# Minibinder recognition of a DUF2096 domain-containing protein

The target is a DUF2096 domain-containing protein from unclassified Candidatus Bathyarchaeota.

Target sequence: MMEYEVYCAVWKALADMVTELRKRGEKIPARVIGELRAAKTMIELLKMVKEPSENIAKIEDYLGSVEAYLVPAAQKRFGDEYAEAWMRRLSEIRRAPPQVAPEAPRRFVPGLPRDRHWVRIKVSEEIPREEVELLAREMNLQVALQKDGFMLVSGSERAVKDFVKKVAHLLRKG

Starting binder, the first reference: SKERDREVRKRFSETFLKYGLQLEDEKKHDEFLKGSKIFWQILADNPQISAEDAFKMIDKFLKELFEELQ

Backbone model:
Amino acid sequence: MMEYEVYCAVWKALADMVTELRKRGEKIPARVIGELRAAKTMIELLKMVKEPSENIAKIEDYLGSVEAYLVPAAQKRFGDEYAEAWMRRLSEIRRAPPQVAPEAPRRFVPGLPRDRHWVRIKVSEEIPREEVELLAREMNLQVALQKDGFMLVSGSERAVKDFVKKVAHLLRKG
Amino acid sequence: SKERDREVRKRFSETFLKYGLQLEDEKKHDEFLKGSKIFWQILADNPQISAEDAFKMIDKFLKELFEELQ
């Protein structure tokens, strides 16, 4: 998503600014830290879900509110040149051409049995094949390797649904 | 289907924000993000899961993850 990358970069710059101001003895109000944290949560949601949501306006409000505090605080405490350096960084981020986010490959679902319960799990660095296979075997689910790095996990409806929950919990901790 | 996908994304987004915005501890928030991302990837890759089932799975998983991190 092109817009999420811009928001991530703006967020990072503001977070760096908080860090640098704290190093210089500035105390940042809890409200500003809370707004920065809320913006991160919403930006990460935008990254996970491809379609823009009503949250874009809220992201912009939170980032704008944080900037509206930090820049004048930096200017007042550490001078115009210091604050202008941060303002230039923020301006450059917003002027950079949006990068087209890589579109996820179109999912190709083979003709799977309609009367069986199954889920497809894409193997990745975050979702290692071996851990998926181990959990599936422990739950007496069938596992088959498919093309494009997917594993098909099948079994009873309850077991498949439980597997989705358990594998996500397991891999979070790994 | 496009309508089903939209409704599932909406439910996930709303439920994710409901819990994620409450996590002020950075490490807990990062753990919530990681688990939520993995869970969402699985749901997004399995559109054959009905909207009704997906809603139940979303509500249960995100609540349990949030409670574990508290």
């Amino acid at each position: 998503m092109m817009e999420y990358e811009v928001y991530c970069a703006v967020w990072k710059a503001l977070a760096d600014m908080v860090t640098e101001l704290r190093k210089r003895g500035e105390k940042i109000p809890a409200r500003v830290i809370g707004e920065l944290r809320a913006a991160k949560t919403m930006i990460e949601l935008l990254k996970m879900v491809k379609e823009p949501s009503e949250n874009i306006a809220k992201i912009e409000d939170y980032l704008g509110s944080v900037e509206a505090y930090l820049v004048p605080a930096a200017q007042k405490r550490f001078g115009d040149e210091y604050a202008e350096a941060w303002m230039r960084r923020l301006s450059e981020i917003r002027r950079a051409p949006p990068q087209v986010a890589p579109e996820a490959p179109r999912r190709f679902v083979p003709g799977l049995p309609r009367d069986r319960h199954w889920v497809r799990i894409k193997v990745s660095e975050e979702i290692p094949r071996e851990e998926v296979e181990l959990l599936a075997r422990e739950m007496n689910l069938q596992v088959a390797l498919q093309k494009d790095g997917f594993m098909l996990v099948s079994g009873s409806e309850r077991a498949v649904k439980d597997f989705v929950k358990k594998v996500a919990h397991l891999l979070r901790k790994g | 289907s496009k309508e089903r996908d939209r409704e599932v994304r909406k439910r996930f987004s709303e439920t994710f924000l409901k819990y994620g915005l409450q996590l002020e501890d950075e490490k807990k928030h990062d753990e919530f993000l990681k688990g939520s991302k993995i869970f969402w990837q699985i749901l997004a890759d399995n559109p054959q899961i009905s909207a009704e089932d997906a809603f139940k799975m979303i509500d249960k998983f995100l609540k349990e993850l949030f409670e574990e991190l508290q």

Every structure and every effect on binding below is a computed prediction, not a measurement.

## 1. E24K and Q48H

With the loop mutations E24K and Q48H, the candidate scores above the starting binder and becomes the reference. K24 keeps the backbone hydrogen bond to target R37 and adds packing against it. H48, like the glutamine before it, rests on target W118 and bonds to its backbone. The added packing may help, but neither mutation is tested alone.

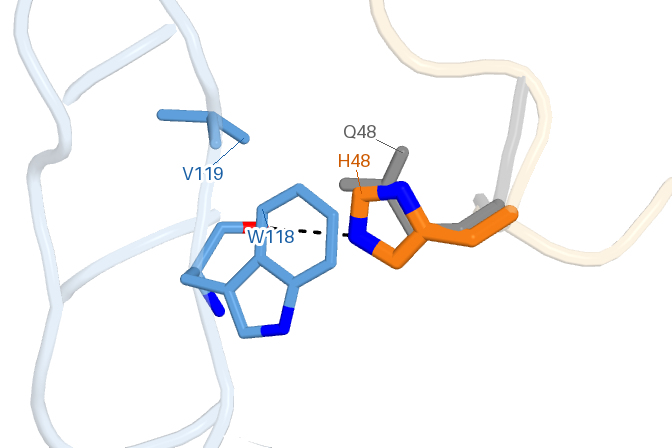
Q48H beside target W118 and V119, with the old side chain gray, the new one orange and target residues blue. Only one of the repeated predictions is pictured each time, with dashes for its possible hydrogen bonds; the text follows the consensus of the predictions, so the two can differ.

## 2. L17H, K24N and D30N

Together, L17H, K24N and D30N score far below the reference. In helix 1, H17 still touches target M42 but loses L45. N24 keeps only the backbone bond to target R37, and neutral N30 in helix 2 gives up a salt bridge with target K40. Any of these losses could contribute.

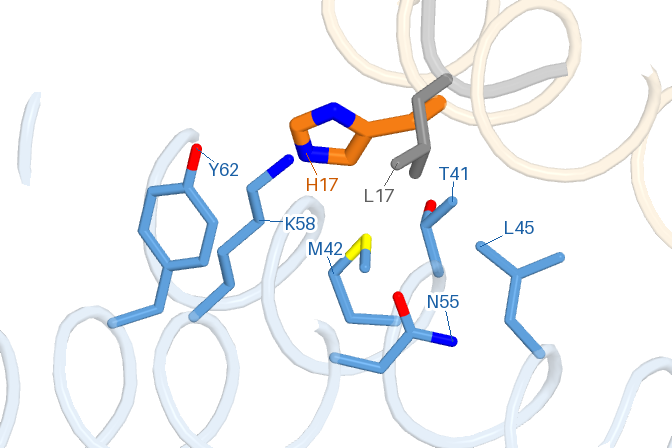
L17H with target residues including T41, M42 and L45.

## 3. G20N

G20N, in helix 1, scores far below the reference. Glycine only grazes target T41, whereas asparagine packs and hydrogen-bonds there. Meanwhile, binder H29 loses its own bond to that threonine and its packing on target K40 and T41. A side chain here probably crowds the site, at a cost the new bond cannot repay.

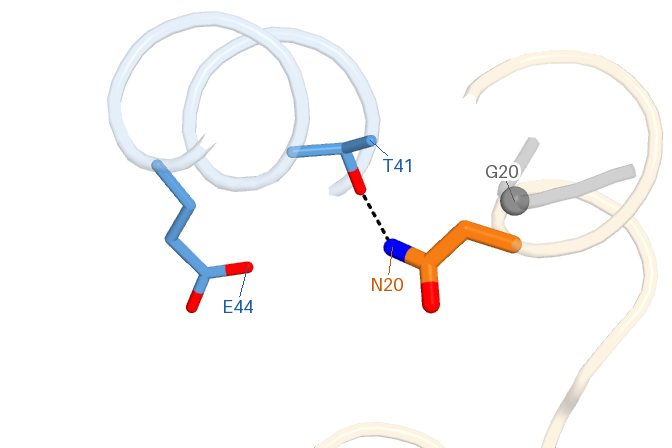
G20N near target T41 and E44.

## 4. S13G, L17Y and D45Q

The candidate carrying S13G, L17Y and D45Q scores far below the reference. Y17 extends leucine's contacts to target T41 and N55, and Q45 adds a bond to the backbone of target K122. However, G13 nearly loses target L45, and binder K24 no longer bonds to target R37. Glycine may loosen helix 1, or tyrosine may fit poorly.

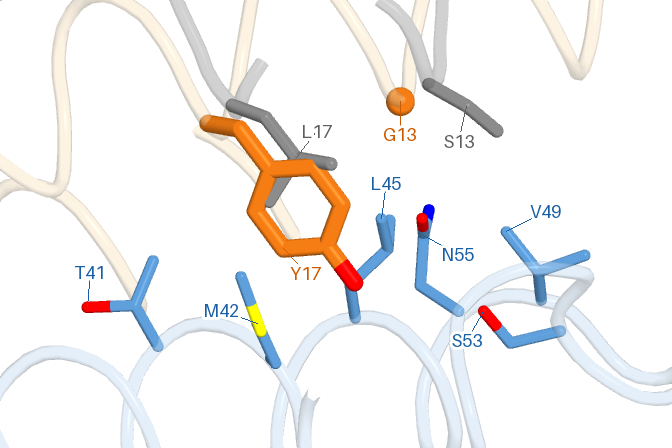
L17Y and S13G with target residues including M42, L45 and N55.

## 5. L21M, M57F and L65M

Combining L21M, M57F and L65M gives a score below the reference. M21 adds target M42 to its neighbors, but in helix 3, F57 loses target V164 and M65 loses target H169. All three positions remain hydrophobic, which suggests that shape matters too.

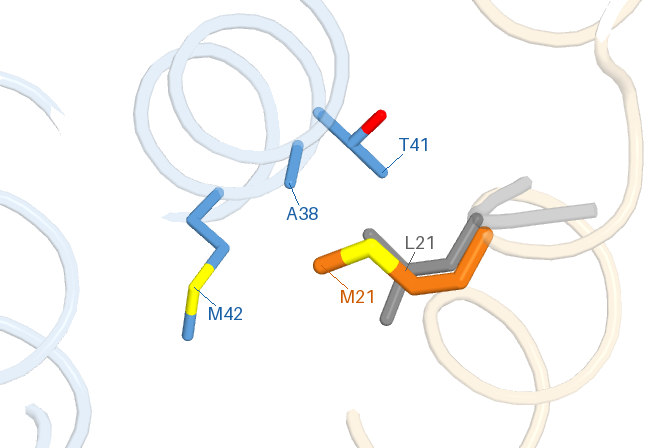
L21M beside target A38, T41 and M42.

## 6. E64D and E68K

The helix 3 pair E64D and E68K scores below the reference. The shorter D64 loses a salt bridge with target K165, while K68 lies against target R172 without glutamate's charge pairing. This basic stretch of the target appears to prefer acidic partners within reach.

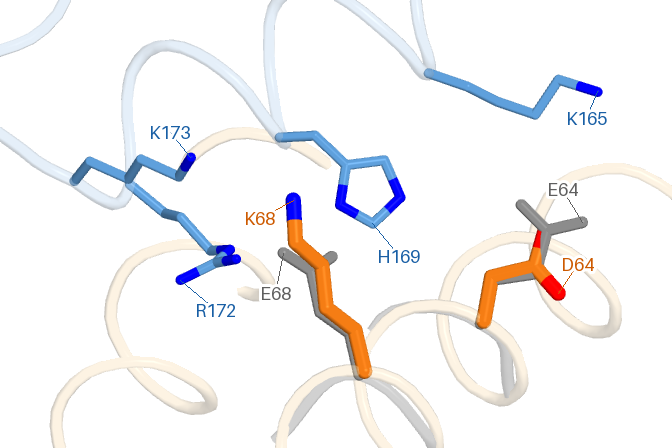
E68K and E64D with target K165, H169, R172 and K173.

## 7. F16L

On its own, F16L scores below the reference. From helix 1, phenylalanine spans target T41, L45 and M48, but leucine reaches only the last two. The smaller side chain seems to cover too little of this surface.

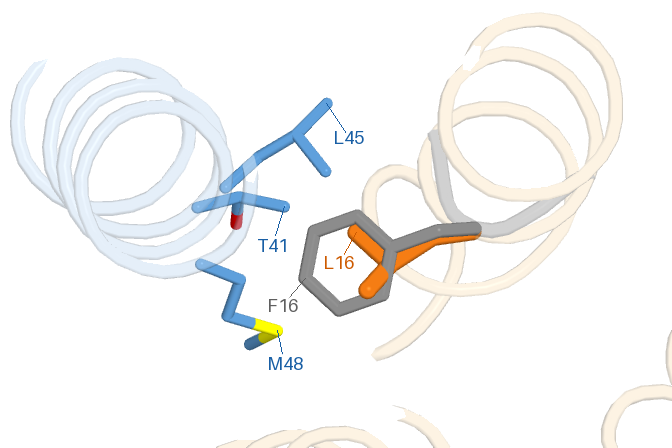
F16L facing target T41, L45 and M48.

## 8. F16Y

F16Y scores above the reference and is carried forward. Tyrosine preserves the ring's packing on target T41, L45 and M48 and adds a hydrogen bond to the T41 backbone. That polar anchor is the likely benefit, even though binder H29 and L33 each shed a packing contact.

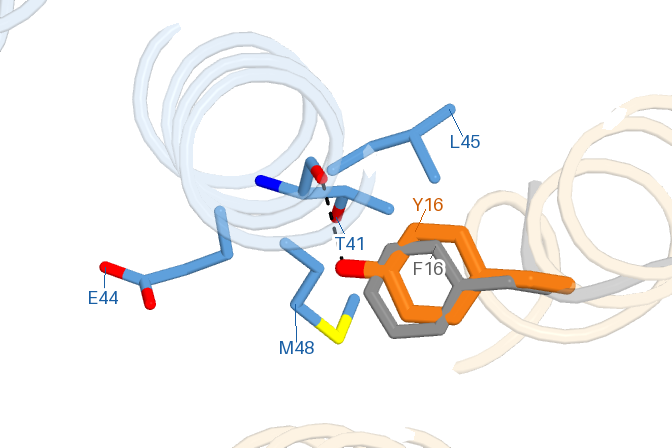
F16Y with target T41, E44, L45 and M48.

## 9. I42K

With I42K in helix 2, the candidate scores about level with the reference, which stays in place. Isoleucine sits against target I121 and V164, while lysine finds no lasting partner. The binder also shifts, and its E31 loses a salt bridge with target R172. These losses leave the unchanged outcome unexplained.

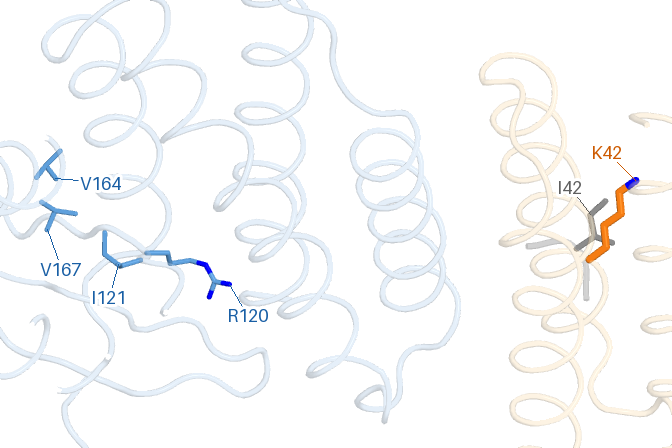
I42K near target R120, I121, V164 and V167.

## 10. I49L

The loop mutation I49L scores below the reference. Both isomers only brush target V119, so the direct contact offers no explanation. The effect may be indirect, since binder L23 and K34 lose hydrogen bonds to target R37 and G174, respectively.

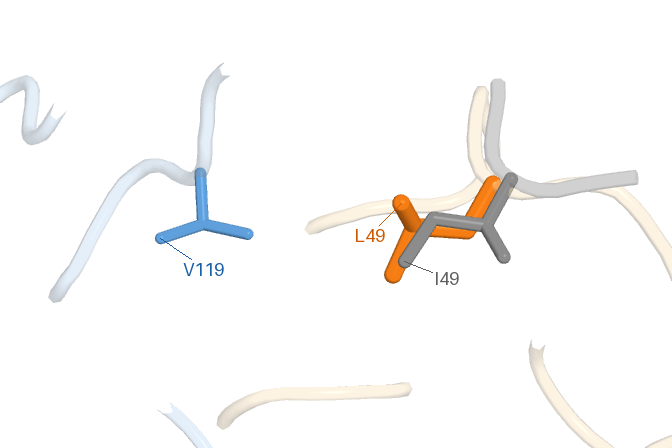
I49L beside target V119.

## 11. H29L, K37R and K60D

Introducing H29L, K37R and K60D lifts the score above the reference, and all three are kept. In helix 2, L29 stays against target R37 but forfeits histidine's bond to target T41. The binder's new R37 retains lysine's salt bridge with target E126 and adds one with target E44, as its broad guanidinium group allows. In helix 3, D60 replaces a like-charge encounter with target K165 by a salt bridge. Better charge matching is a plausible cause, though no single mutation can be credited.

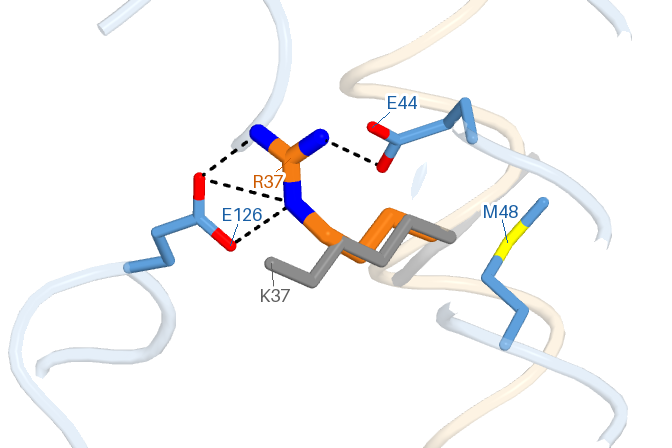
Binder K37R with target E44, M48 and E126.

## 12. I38E

I38E scores far below the new reference. This helix 2 isoleucine nestles among target E126, I127, A168 and L171. With glutamate, the binder can no longer be placed reliably on the target, so new contacts cannot be read. A negative charge probably suits neither the largely hydrophobic patch nor the acid at its edge.

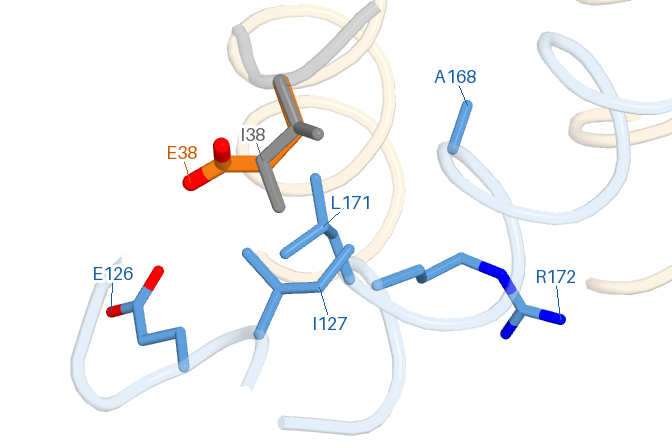
I38E with target E126, I127, A168, L171 and R172.

## 13. R9E, L17M and L33N

A candidate with R9E, L17M and L33N scores below the reference. E9 gains bonds to the backbone of target K50 and E51 but brings a like charge close to the latter. M17 adds contact with target T41, and N33 loses leucine's packing on target K40. Repulsion and lost packing may outweigh the gains.

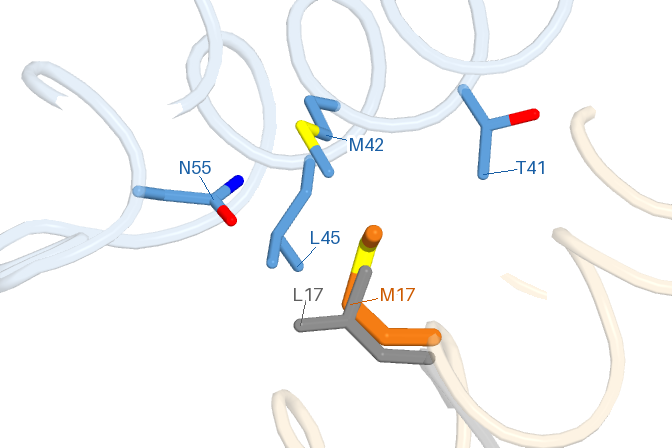
L17M near target T41, M42, L45 and N55.

## 14. F12D, Y16S and F39L

F12D, Y16S and F39L send the score far below the reference. The rings at positions 12 and 16 together cover target T41, L45, M48 and V49, whereas D12 and S16 hold no stable contact. L39 only skims target V164, and the binder shifts. Removing so much aromatic surface likely undermines the hydrophobic packing.

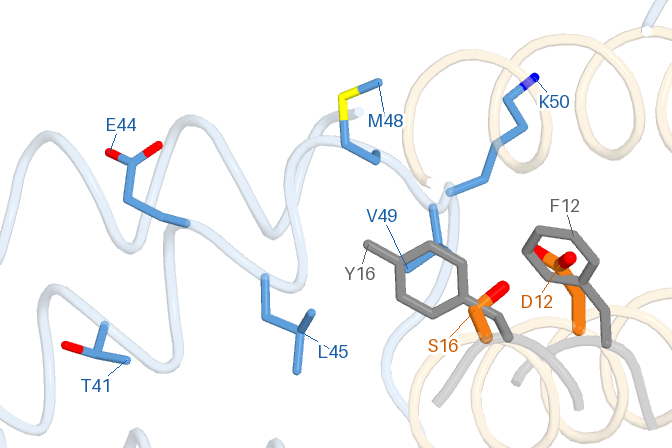
Y16S and F12D with target residues including T41, L45, M48 and V49.

## 15. Y16V and E68W

Paired, Y16V and E68W score far below the reference. V16 keeps only target L45, losing M48 and both the packing and the bond at T41. W68 leans on target H169 in place of salt bridges with R172 and K173. Both may cost something, in keeping with candidates 6 and 7.

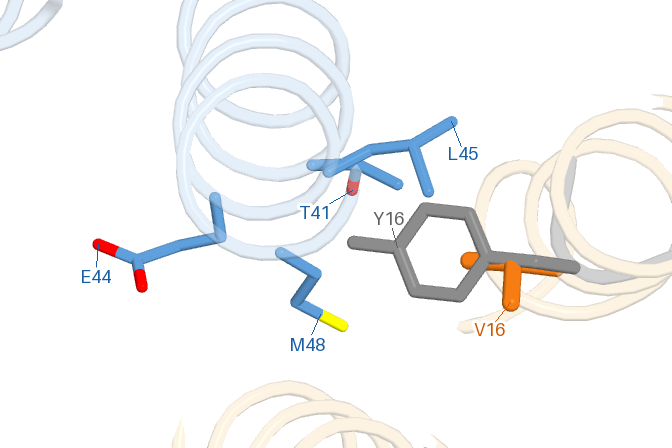
Y16V facing target T41, E44, L45 and M48.

## 16. E64Q

E64Q scores roughly even with the reference and is not adopted. In this reference, E64 only grazes target K165 and H169, so its charge seems dispensable. Glutamine settles against target H169, while binder E68 loses its salt bridge with target K173.

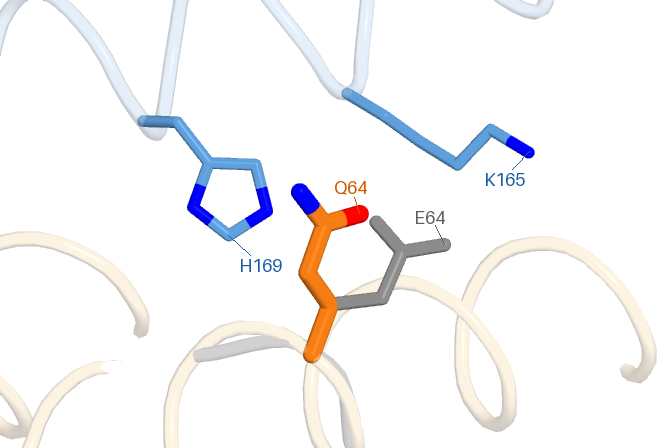
E64Q beside target K165 and H169.

## What the target asks of a binder

Candidate 11 is the best design overall. It carries F16Y, E24K, H29L, K37R, Q48H and K60D, scores far above the starting binder and has a confidently predicted interface.

Final sequence: SKERDREVRKRFSETYLKYGLQLKDEKKLDEFLKGSRIFWQILADNPHISAEDAFKMIDDFLKELFEELQ

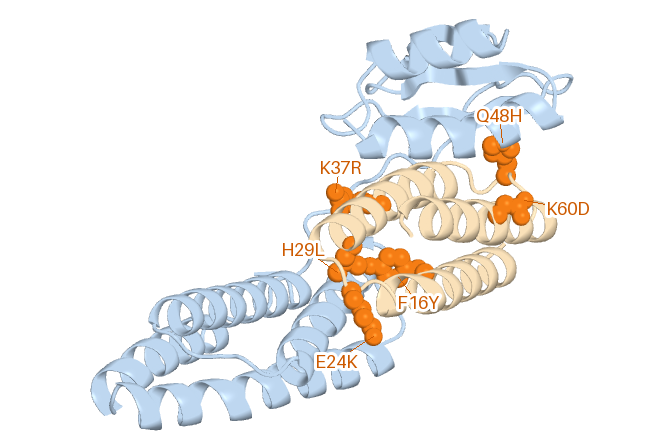
The final complex, with the target pale blue, the binder pale orange and side chains that differ from the start as orange spheres.

The predictions favor aromatic coverage of target L45, M48 and V49, supplied by binder F12, Y16 and W40. Position 16 gives the clearest evidence: tyrosine, which both packs and bonds to the backbone of target T41, outdoes phenylalanine, which outdoes leucine. They also favor hydrophobic I38 against target I127, A168 and L171, and glycine at binder position 20, where room seems scarce. Leucine looks preferable at binder position 17, although its replacements all come with other mutations.

Around this packing, the favored design matches charges. Binder R37 bridges target E44 and E126, while binder D30, D60 and E68 meet target K40, K165 and the R172–K173 pair, respectively. Support for these pairings comes only from combined mutations.

The predictions argue against an acid at binder position 38, asparagine at 20, leucine at 49 and smaller side chains in place of the helix 1 rings. They do not reward every new hydrogen bond, and seem to favor one added with the main packing left intact.